The binder covers a partly helical, partly looped surface of a DUF547 domain-containing protein from Bacteroidota, where tryptophans and a tyrosine lie among many lysines. The binder itself is a helical miniprotein of 75 residues.

Target sequence: MTLFLNILFQLIVSSSTLTDYDINYENNNKEIHALWNTILQSHVDPNGNVNYQNLKSNSADFEDYLQILSNTKPSQLNSENAQIAFWINTYNAYTLKLIVDNYPVKSIKDIKKAWTTKFITIGTKFYSLNEIEHDILRTYNKPEIHFAINCASRSCPPLYNRAFSENQLDTQLKSVTSSFLNSRENLMISDKKLVVSKLFKWYSKDFKAAGGVIAFINTYSDEIIPKNIKIEYLPYNWELNE

Starting binder: MTDDDFDEVIDALDDVRALARENGEDPASLSAEGVVQFALENGGDLRASAFQFELFEELAESPELLQRFADYLAQ

Predicted starting complex, target first:
């Protein structure tokens, strides 16, 4: 009785520390990406343009989210979709961190070893952006993931201004894929040719299970793309997505 | 293309050579041009960024740049 009351009294006296920990622990186990959604809504417009200067100046919530990611054990998430959402959000958040830490910068290309440096801490492991993309995300065999990860450049898929979530993942992947493929910046028909993002050139093997690049595009595009159309590729604009 | 860009390409070469070996090619027999061409033909199986793919494309399209890269590798 006396020891139990003393423990309870210490918890009450230290309530900001222990209560904050308990609240944060509960939030981390139920909806770890809620803060990320708030950050995206505050700093990213519906077209995926990022206010990097404002994010750099108001980074406290962003740093808190990166800590939430680092304290998450992705193998213990409840489903494959929870894991995919975690890794997409991690890729995009750490791409923003890379830019913010080097801001002002004209392009992610101007950051030495941007994709190969292992600067991403999840638990006790260090990851590069390339490792997350190739060793984790691409292994799920969902080509729509290519349209959900952002490389901080005008020609890459726009940064989605909502957090990906387990329960909305499939709808969100279809939405960002459809949005990308129905933007004239990424796909157009000109002079009886399909002019399309270089993502389809570089990652063409990932679309084979969907019946190839044209078949995949026809799943999402409002335009009807002829099976035997000549394909050309847009130049890739590496300017910062701000 | 800068020396830092060449270093980006070099970071991908271990994966290119490993993939060449898996495909039954001797990676030691590939010239600089051969390695670059192999990377572009097999790119979907590489752990390469979009930027690394662009650098492989630039190397493949410029004999002068490819020679500079070969010289850089030999240092």
């Amino acid at each position: 009785m006396t020891l139990f009351l003393n423990i309870l009294f210490q918890l009450i006296v230290s309530s900001s520390t222990l209560t904050d920990y308990d609240i944060n622990y509960e939030n981390n186990n139920k909806e770890i990406h809620a803060l990320w959604n708030t950050i995206l809504q505050s700093h990213v417009d519906p077209n995926g343009n990022v206010n990097y200067q404002n994010l750099k100046s108001n980074s406290a919530d962003f740093e808190d989210y990166l800590q939430i990611l680092s304290n998450t054990k992705p193998s213990q998430l409840n489903s494959e979709n929870a894991q995919i959402a975690f890794w997409i959000n991690t890729y995009n958040a750490y791409t923003l961190k890379l830019i913010v830490d080097n801001y002002p910068v004209k392009s992610i290309k101007d950051i030495k070893k941007a994709w190969t440096t292992k600067f991403i801490t999840i638990g006790t492991k260090f990851y590069s952006l390339n490792e997350i993309e190739h060793d984790i995300l691409r292994t799920y065999n969902k080509p729509e993931i290519h349209f959900a990860i952002n490389c901080a450049s005008r020609s890459c898929p726009p940064l989605y201004n909502r957090a990906f979530s387990e329960n909305q993942l499939d709808t969100q992947l279809k939405s960002v894929t459809s949005s990308f493929l129905n933007s004239r910046e990424n796909l157009m028909i000109s002079d009886k040719k399909l002019v399309v993002s270089k993502l389809f050139k570089w990652y063409s093997k990932d679309f084979k299970a969907a019946g190839g690049v044209i078949a995949f595009i026809n799943t999402y595009s409002d335009e009807i793309i002829p099976k035997n159309i000549k394909i050309e590729y847009l130049p890739y604009n590496w300017e910062l997505n701000e | 293309m800068t020396d830092d860009d060449f270093d980006e390409v070099i970071d991908a070469l271990d994966d290119v050579r490993a993939l060449a070996r898996e495909n039954g090619e001797d990676p030691a027999s590939l010239s600089a041009e051969g390695v670059v061409q192999f990377a572009l033909e097999n790119g979907g199986d590489l752990r390469a960024s979009a930027f690394q793919f662009e650098l492989f494309e630039e190397l493949a399209e410029s004999p002068e740049l490819l020679q500079r890269f070969a010289d850089y590798l030999a240092q």

All structures and outcomes here are computed predictions, and none is an experimental measurement. Every substitution is in the binder, and any residue numbered above 75 belongs to the target.

At the start, binder helix 1 faces target K112 and K113. The end of helix 2 and the following loop run past target H134, D135, R138 and K205, while helix 3 lies against W115, W202, Y203 and W238. Each step is compared with the baseline, the best design so far.

Step 1 makes R47K, and predicted affinity is higher. In the binder's loop, lysine keeps arginine's salt bridge to target D135 and its packing on H134, but no longer packs on D135. Elsewhere, binder D11 settles against T116 and D45 against K205. The slimmer cation may let the surrounding chain seat better. K47 enters the baseline.

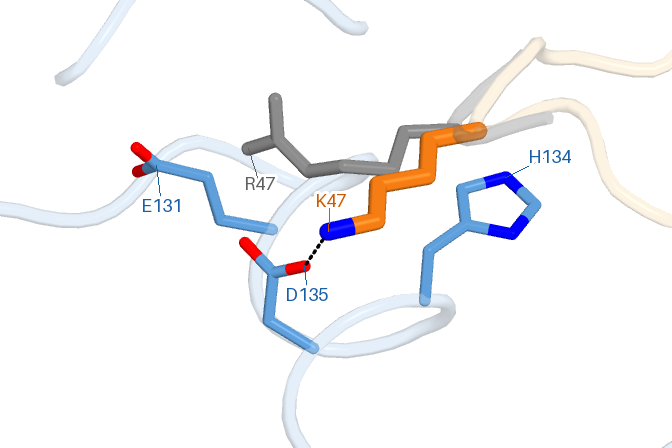
R47K near target E131, H134 and D135, with the old side chain gray, the new one orange and target residues blue. In every panel, a dashed line is a polar contact in that particular model; the description keeps to bonds found in a majority of the models.

Step 2 combines L46S, A50P and F53L, with a neutral predicted effect. Loop residue 46 gives up a marginal contact. In helix 3, proline adds target Y203 to alanine's partners, W202 and W238, while L53 loses Y203 and keeps W202. Hydrogen bonds appear from helix 2, but binder D11 releases T116. Gains and losses may cancel, and the baseline stays.

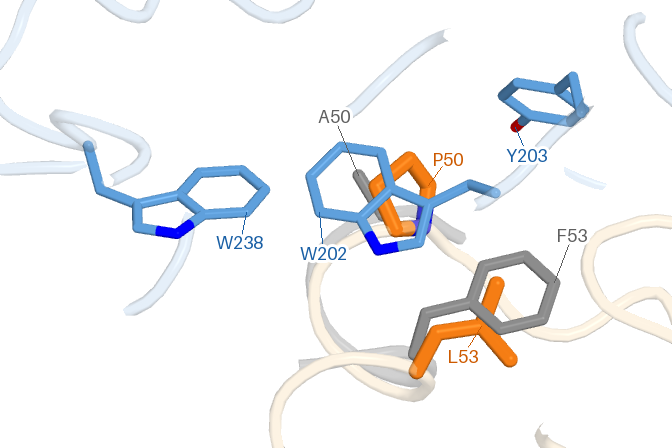
A50P and F53L with target W202, Y203 and W238.

Step 3, A48P with A50V and F51Y, ranks far worse. No reliable bound arrangement emerges, so there are no new contacts to read. Proline restricts the loop backbone that hydrogen-bonded to target H134, valine adds branching beside W202, and tyrosine brings a hydroxyl to where F51 rested against K109, W115 and W238. Any of these could be responsible.

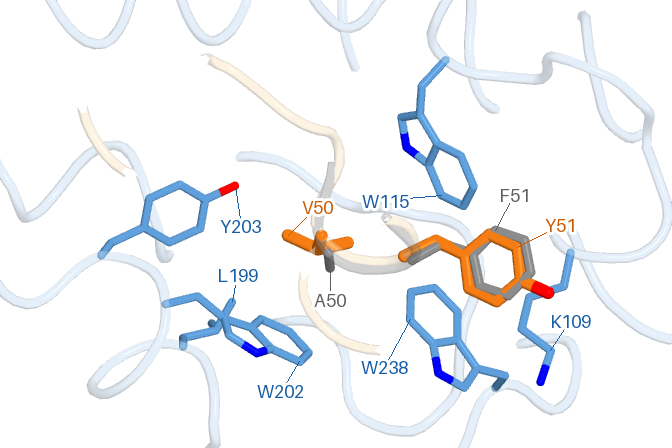
A50V and F51Y with target K109, W115, L199, W202, Y203 and W238.

For step 4, D4W, E8D and F51I, predicted affinity is much lower. The model cannot place the binder with confidence. Tryptophan cannot supply D4's salt bridge to target K112, aspartate shortens the side chain that reached the K113 backbone, and isoleucine replaces a flat ring with a branched group. Their shares cannot be separated.

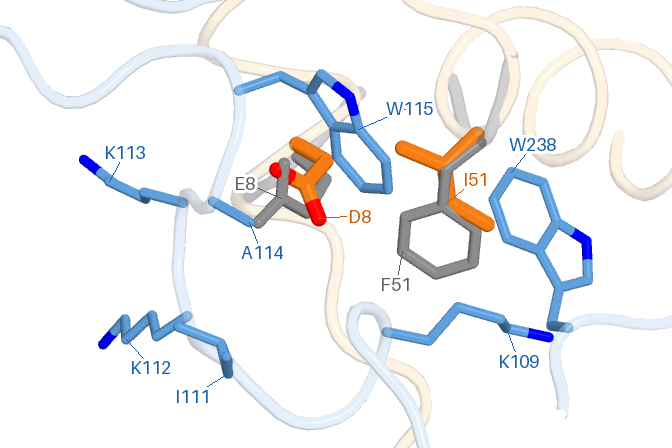
F51I and E8D with target K109, I111, K112, K113, A114, W115 and W238.

Step 5 introduces D7E, S49G and E54Q, and the predicted effect is strongly negative. E7 gains a salt bridge to target K112. G49 exchanges serine's packing on W115 for a backbone hydrogen bond to N130, Q54 keeps glutamate's contacts with W238, and binder D11 leaves T116. A floppier loop or the loss of an acid near target lysines could matter, but the contacts do not settle it.

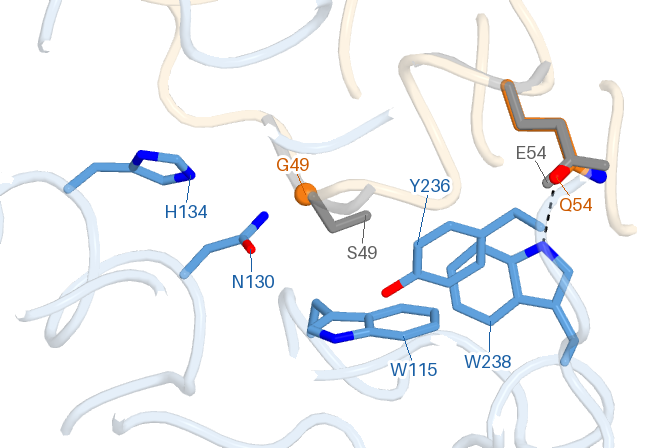
E54Q and S49G with target W115, N130, H134, Y236 and W238.

In step 6, D45V, L46N and F51Y are predicted to diminish binding sharply. The complex is too uncertain to interpret. Valine removes the charge that paired with target K205, and asparagine replaces a leucine that only grazed H134 and R138. F51Y recurs from step 3, which casts suspicion on it without isolating it.

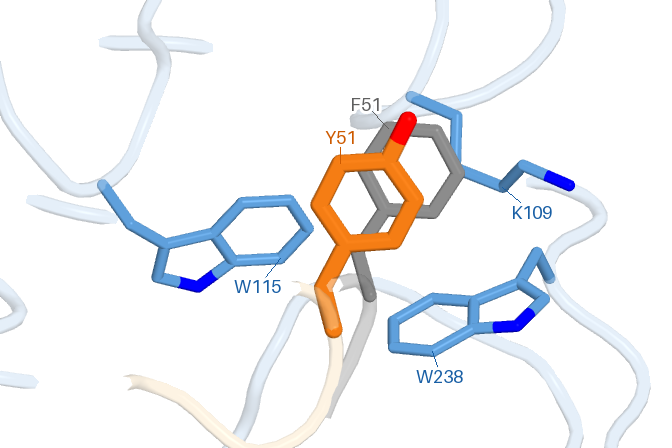
F51Y with target K109, W115 and W238.

Step 7 brings D4E, G43R and F51K, and ranks far worse. E4 loses the salt bridge to target K112, and R43, in helix 2, puts a positive charge next to K201. K51 still lies along K109 and W115 and hydrogen-bonds to the K109 backbone, but loses W238. Binder E54 gains salt bridges to K109 and K198, apparently too little to offset the likely repulsion and the missing ring.

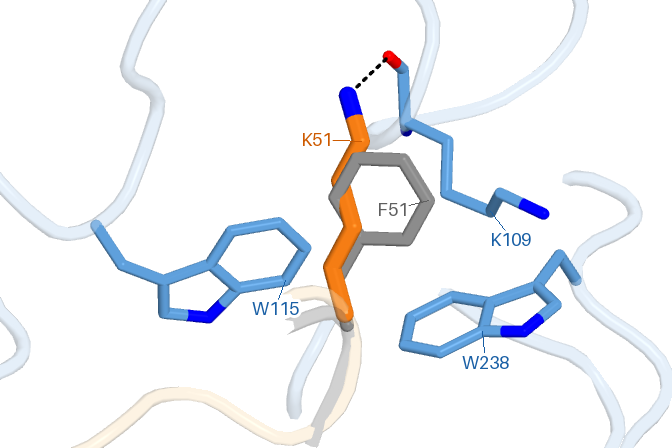
F51K with target K109, W115 and W238.

Step 8 tests A48T alone, and predicted affinity is lower. The backbone hydrogen bond to target H134 survives, but helix 3 rearranges its contacts: E54 gains K198 and W202, while F53 loses Y203 and E57 loses its hydrogen bond to W202. Threonine branches right beside the backbone, which may distort the loop leading into that helix.

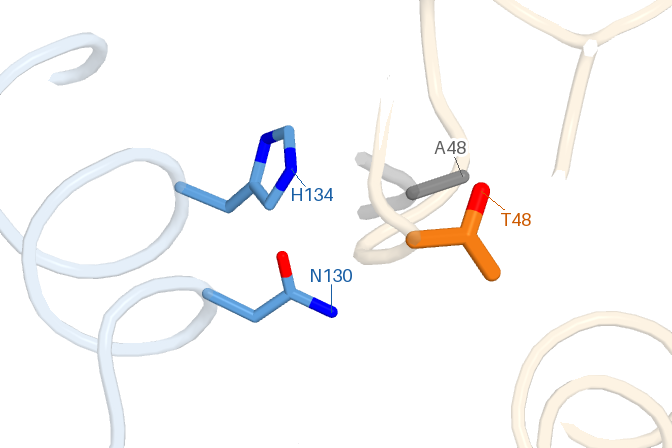
A48T with target N130 and H134.

With D15E and G43A in step 9, the predicted effect is positive. Neither makes a firm contact: position 15 stays clear of the target, and alanine, like glycine, only brushes W202. Binder E54, however, gains a salt bridge to K198 and packing on W202, and D11 packs on K113. Both new residues favor helices more than those they replace, so the benefit may be structural. Both join the baseline.

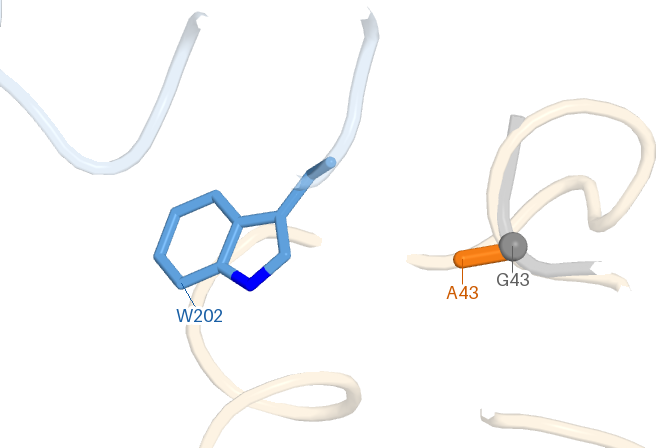
G43A beside target W202.

Step 10 pairs F51L with F53L and is predicted to diminish binding greatly. The leucines keep the phenylalanines' partners, target K109, W115 and W238 for position 51 and W202 for position 53, although binder E54 slips off W202. Since F53L was tolerated in step 2, F51L is the likelier cause. Touching the same tryptophans may not reproduce the fit of an aromatic face.

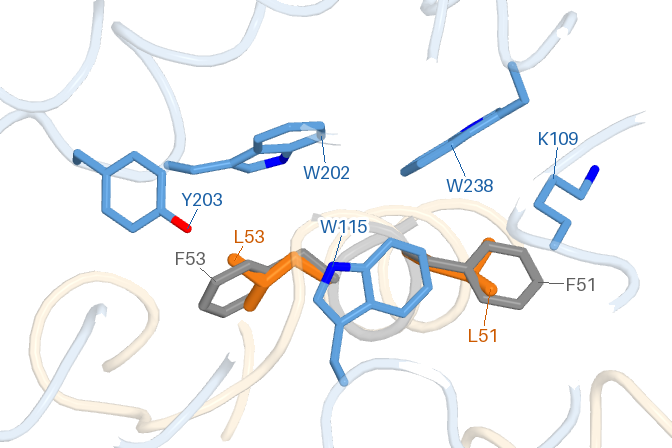
F51L and F53L with target K109, W115, W202, Y203 and W238.

Step 11, G44S with A50P, leaves predicted affinity essentially unchanged. Serine retains glycine's backbone hydrogen bond to target R138, adds hydrogen bonds to the backbone of W202, S204 and K205, and packs on Y203 and K205. Proline keeps alanine's partners. The contacts do not explain why this richer network brings no gain, and the pair is set aside.

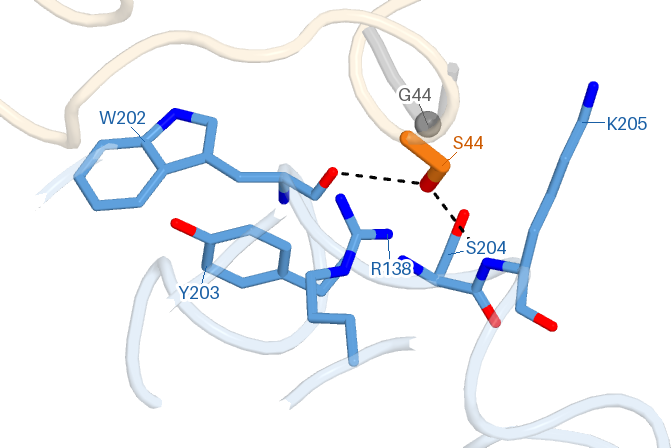
G44S with target R138, W202, Y203, S204 and K205.

Step 12 makes D4R, E8D and G44I, and the predicted effect is heavily negative. R4 trades the K112 salt bridge for contacts with target D110 and the K109 backbone, while D8 loses its hydrogen bond to K113. I44 packs on R138 and K205 but forfeits the backbone hydrogen bond to R138. Both the charge reversal and greasy bulk at a polar site are plausible costs.

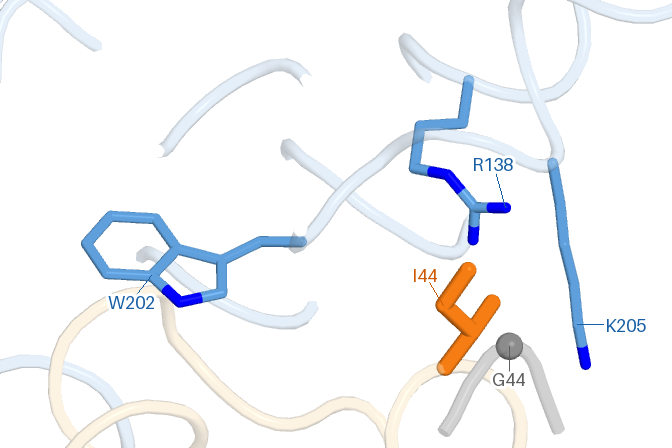
G44I with target R138, W202 and K205, the old binder overlaid on the new pose.

In step 13, A50P with E57D ranks worse. Proline again packs on target W202 and W238. The shorter acid in helix 3 keeps K201 and the hydrogen bond to W202 but loses its salt bridge to K198, and binder E8 releases the K113 backbone. The lost charge pair may contribute, though neither substitution is isolated.

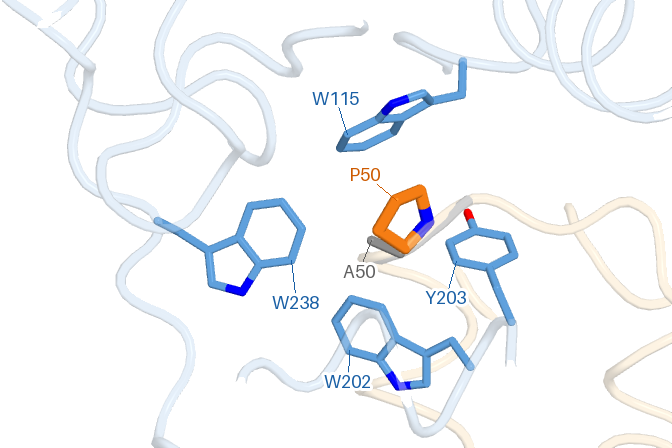
A50P with target W115, W202, Y203 and W238.

Step 14 combines A48L, E54D and E57D, which are predicted to boost binding. L48 keeps the backbone hydrogen bond to target H134, and D54 retains K198, W202 and W238. This time D57 bridges both K198 and K201 and also packs on K201, so its reach seems to depend on its neighbors. Binder A43 now packs on W202 and the K47 backbone bonds to N130, while E8 and D11 loosen their hold on K113. All three substitutions carry forward.

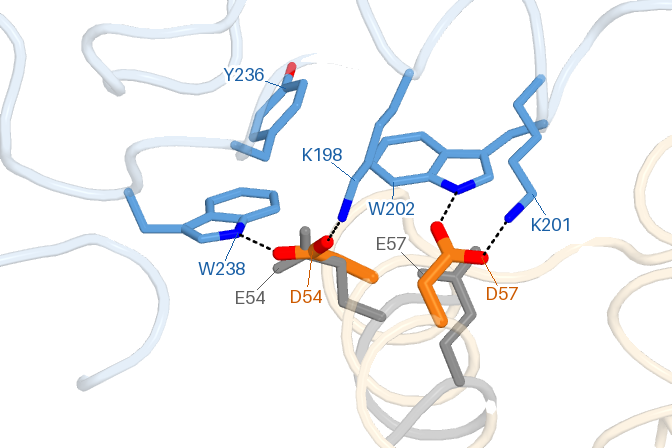
E54D and E57D with target K198, K201, W202, Y236 and W238.

Step 15, with D11N, A43L and A50F, ranks about level with the baseline. F50 extends beyond alanine's partners to target W115, E133, C151, L199 and Y203, and L43 adds K201. Uncharged N11, however, loses the K113 salt bridge, and binder K47 loses its bond to N130. Added burial may merely offset these polar losses, and nothing is kept.

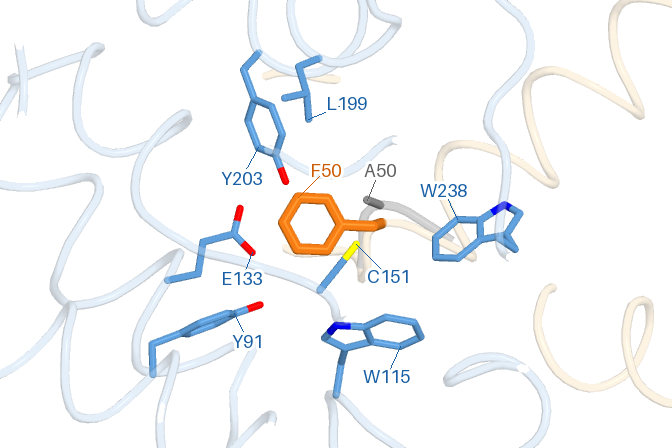
A50F with target Y91, W115, E133, C151, L199, Y203 and W238.

For D45S, A50K and F53A in step 16, predicted affinity holds steady. K50 threads past target L199, W202, Y203 and W238 to form a salt bridge with E133, an acidic partner that could explain how a charge is tolerated among aromatics. Meanwhile, S45 gives up the K205 salt bridge and A53 loses Y203. The baseline is unchanged.

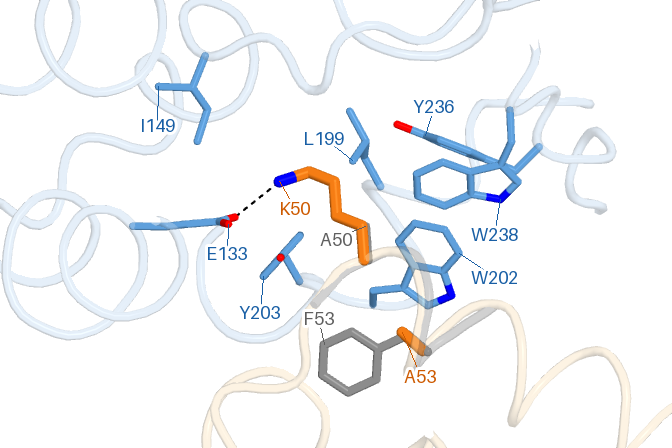
A50K and F53A with target E133, I149, L199, W202, Y203, Y236 and W238.

Step 17 applies E25V, G44S and F53L, and predicted affinity is higher. Loop residue 25 has no lasting contact with the target before or after, and L53 retains packing on W202 and Y203. S44 rebuilds the network of step 11, its hydroxyl suiting the exposed backbone from W202 to K205. That is the clearest new interaction, but it brought no gain alongside A50P, so the credit stays shared. All three enter the baseline.

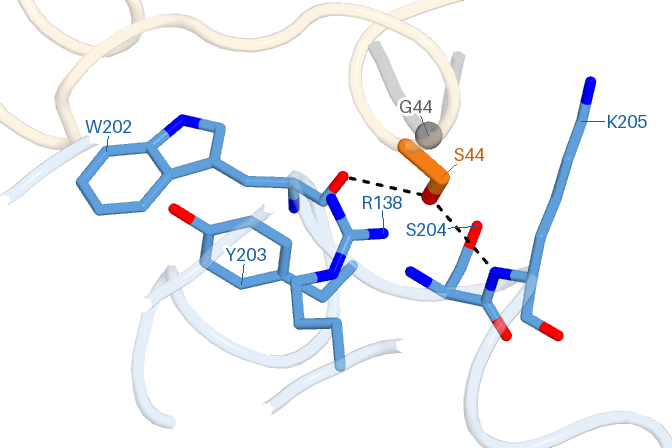
G44S with target R138, W202, Y203, S204 and K205.

Step 18 makes L46Y alone, and the design ranks far worse. Tyrosine, like leucine, only skims target H134 and R138, and the sole gain elsewhere is binder D54 packing on W238. The contacts do not account for the drop; the larger, more polar ring might disturb the binder's own packing.

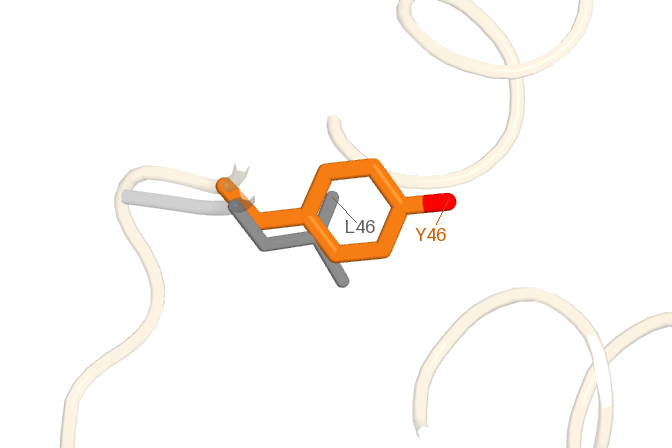
L46Y, with no target residue near enough to be drawn.

The best design overall comes from step 17 and carries D15E, E25V, G43A, G44S, R47K, A48L, F53L, E54D and E57D. It ranks far better than the start, and its interface is predicted with confidence.

Final binder: MTDDDFDEVIDALDEVRALARENGVDPASLSAEGVVQFALENASDLKLSAFQLDLFDELAESPELLQRFADYLAQ

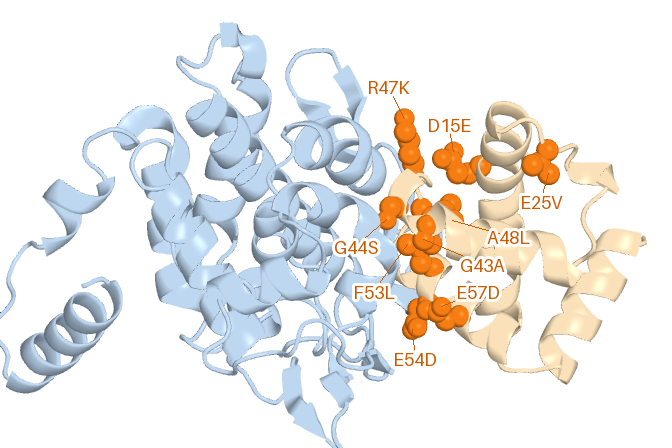
The whole final complex, with the target pale blue, the binder pale orange and side chains that differ from the start as orange spheres.

The predictions favor a hydrophobic center on helix 3 surrounded by matched charges. Phenylalanine at binder position 51 suits target K109, W115 and W238: every design replacing it ranks far worse, although each has other substitutions too. Leucine suffices at 53, against W202 and Y203. Alanine serves at 50, where larger residues reach deeper without a net predicted gain in the combinations tried.

Around this center, the predictions favor acids at binder positions 54 and 57 for target K198 and K201, at 45 for K205, and at 4 and 11 for K112 and K113, with lysine at 47 for D135. Small residues suit the end of helix 2, with alanine at 43 and serine at 44 bonding to the target backbone. Leucine is favored at loop positions 46 and 48. The clearest substitutions to avoid are tyrosine at 46 and threonine at 48, each unfavorable on its own. Combined substitutions also argue against positive charge at 4 or 43, beside target lysines, and against isoleucine at 44.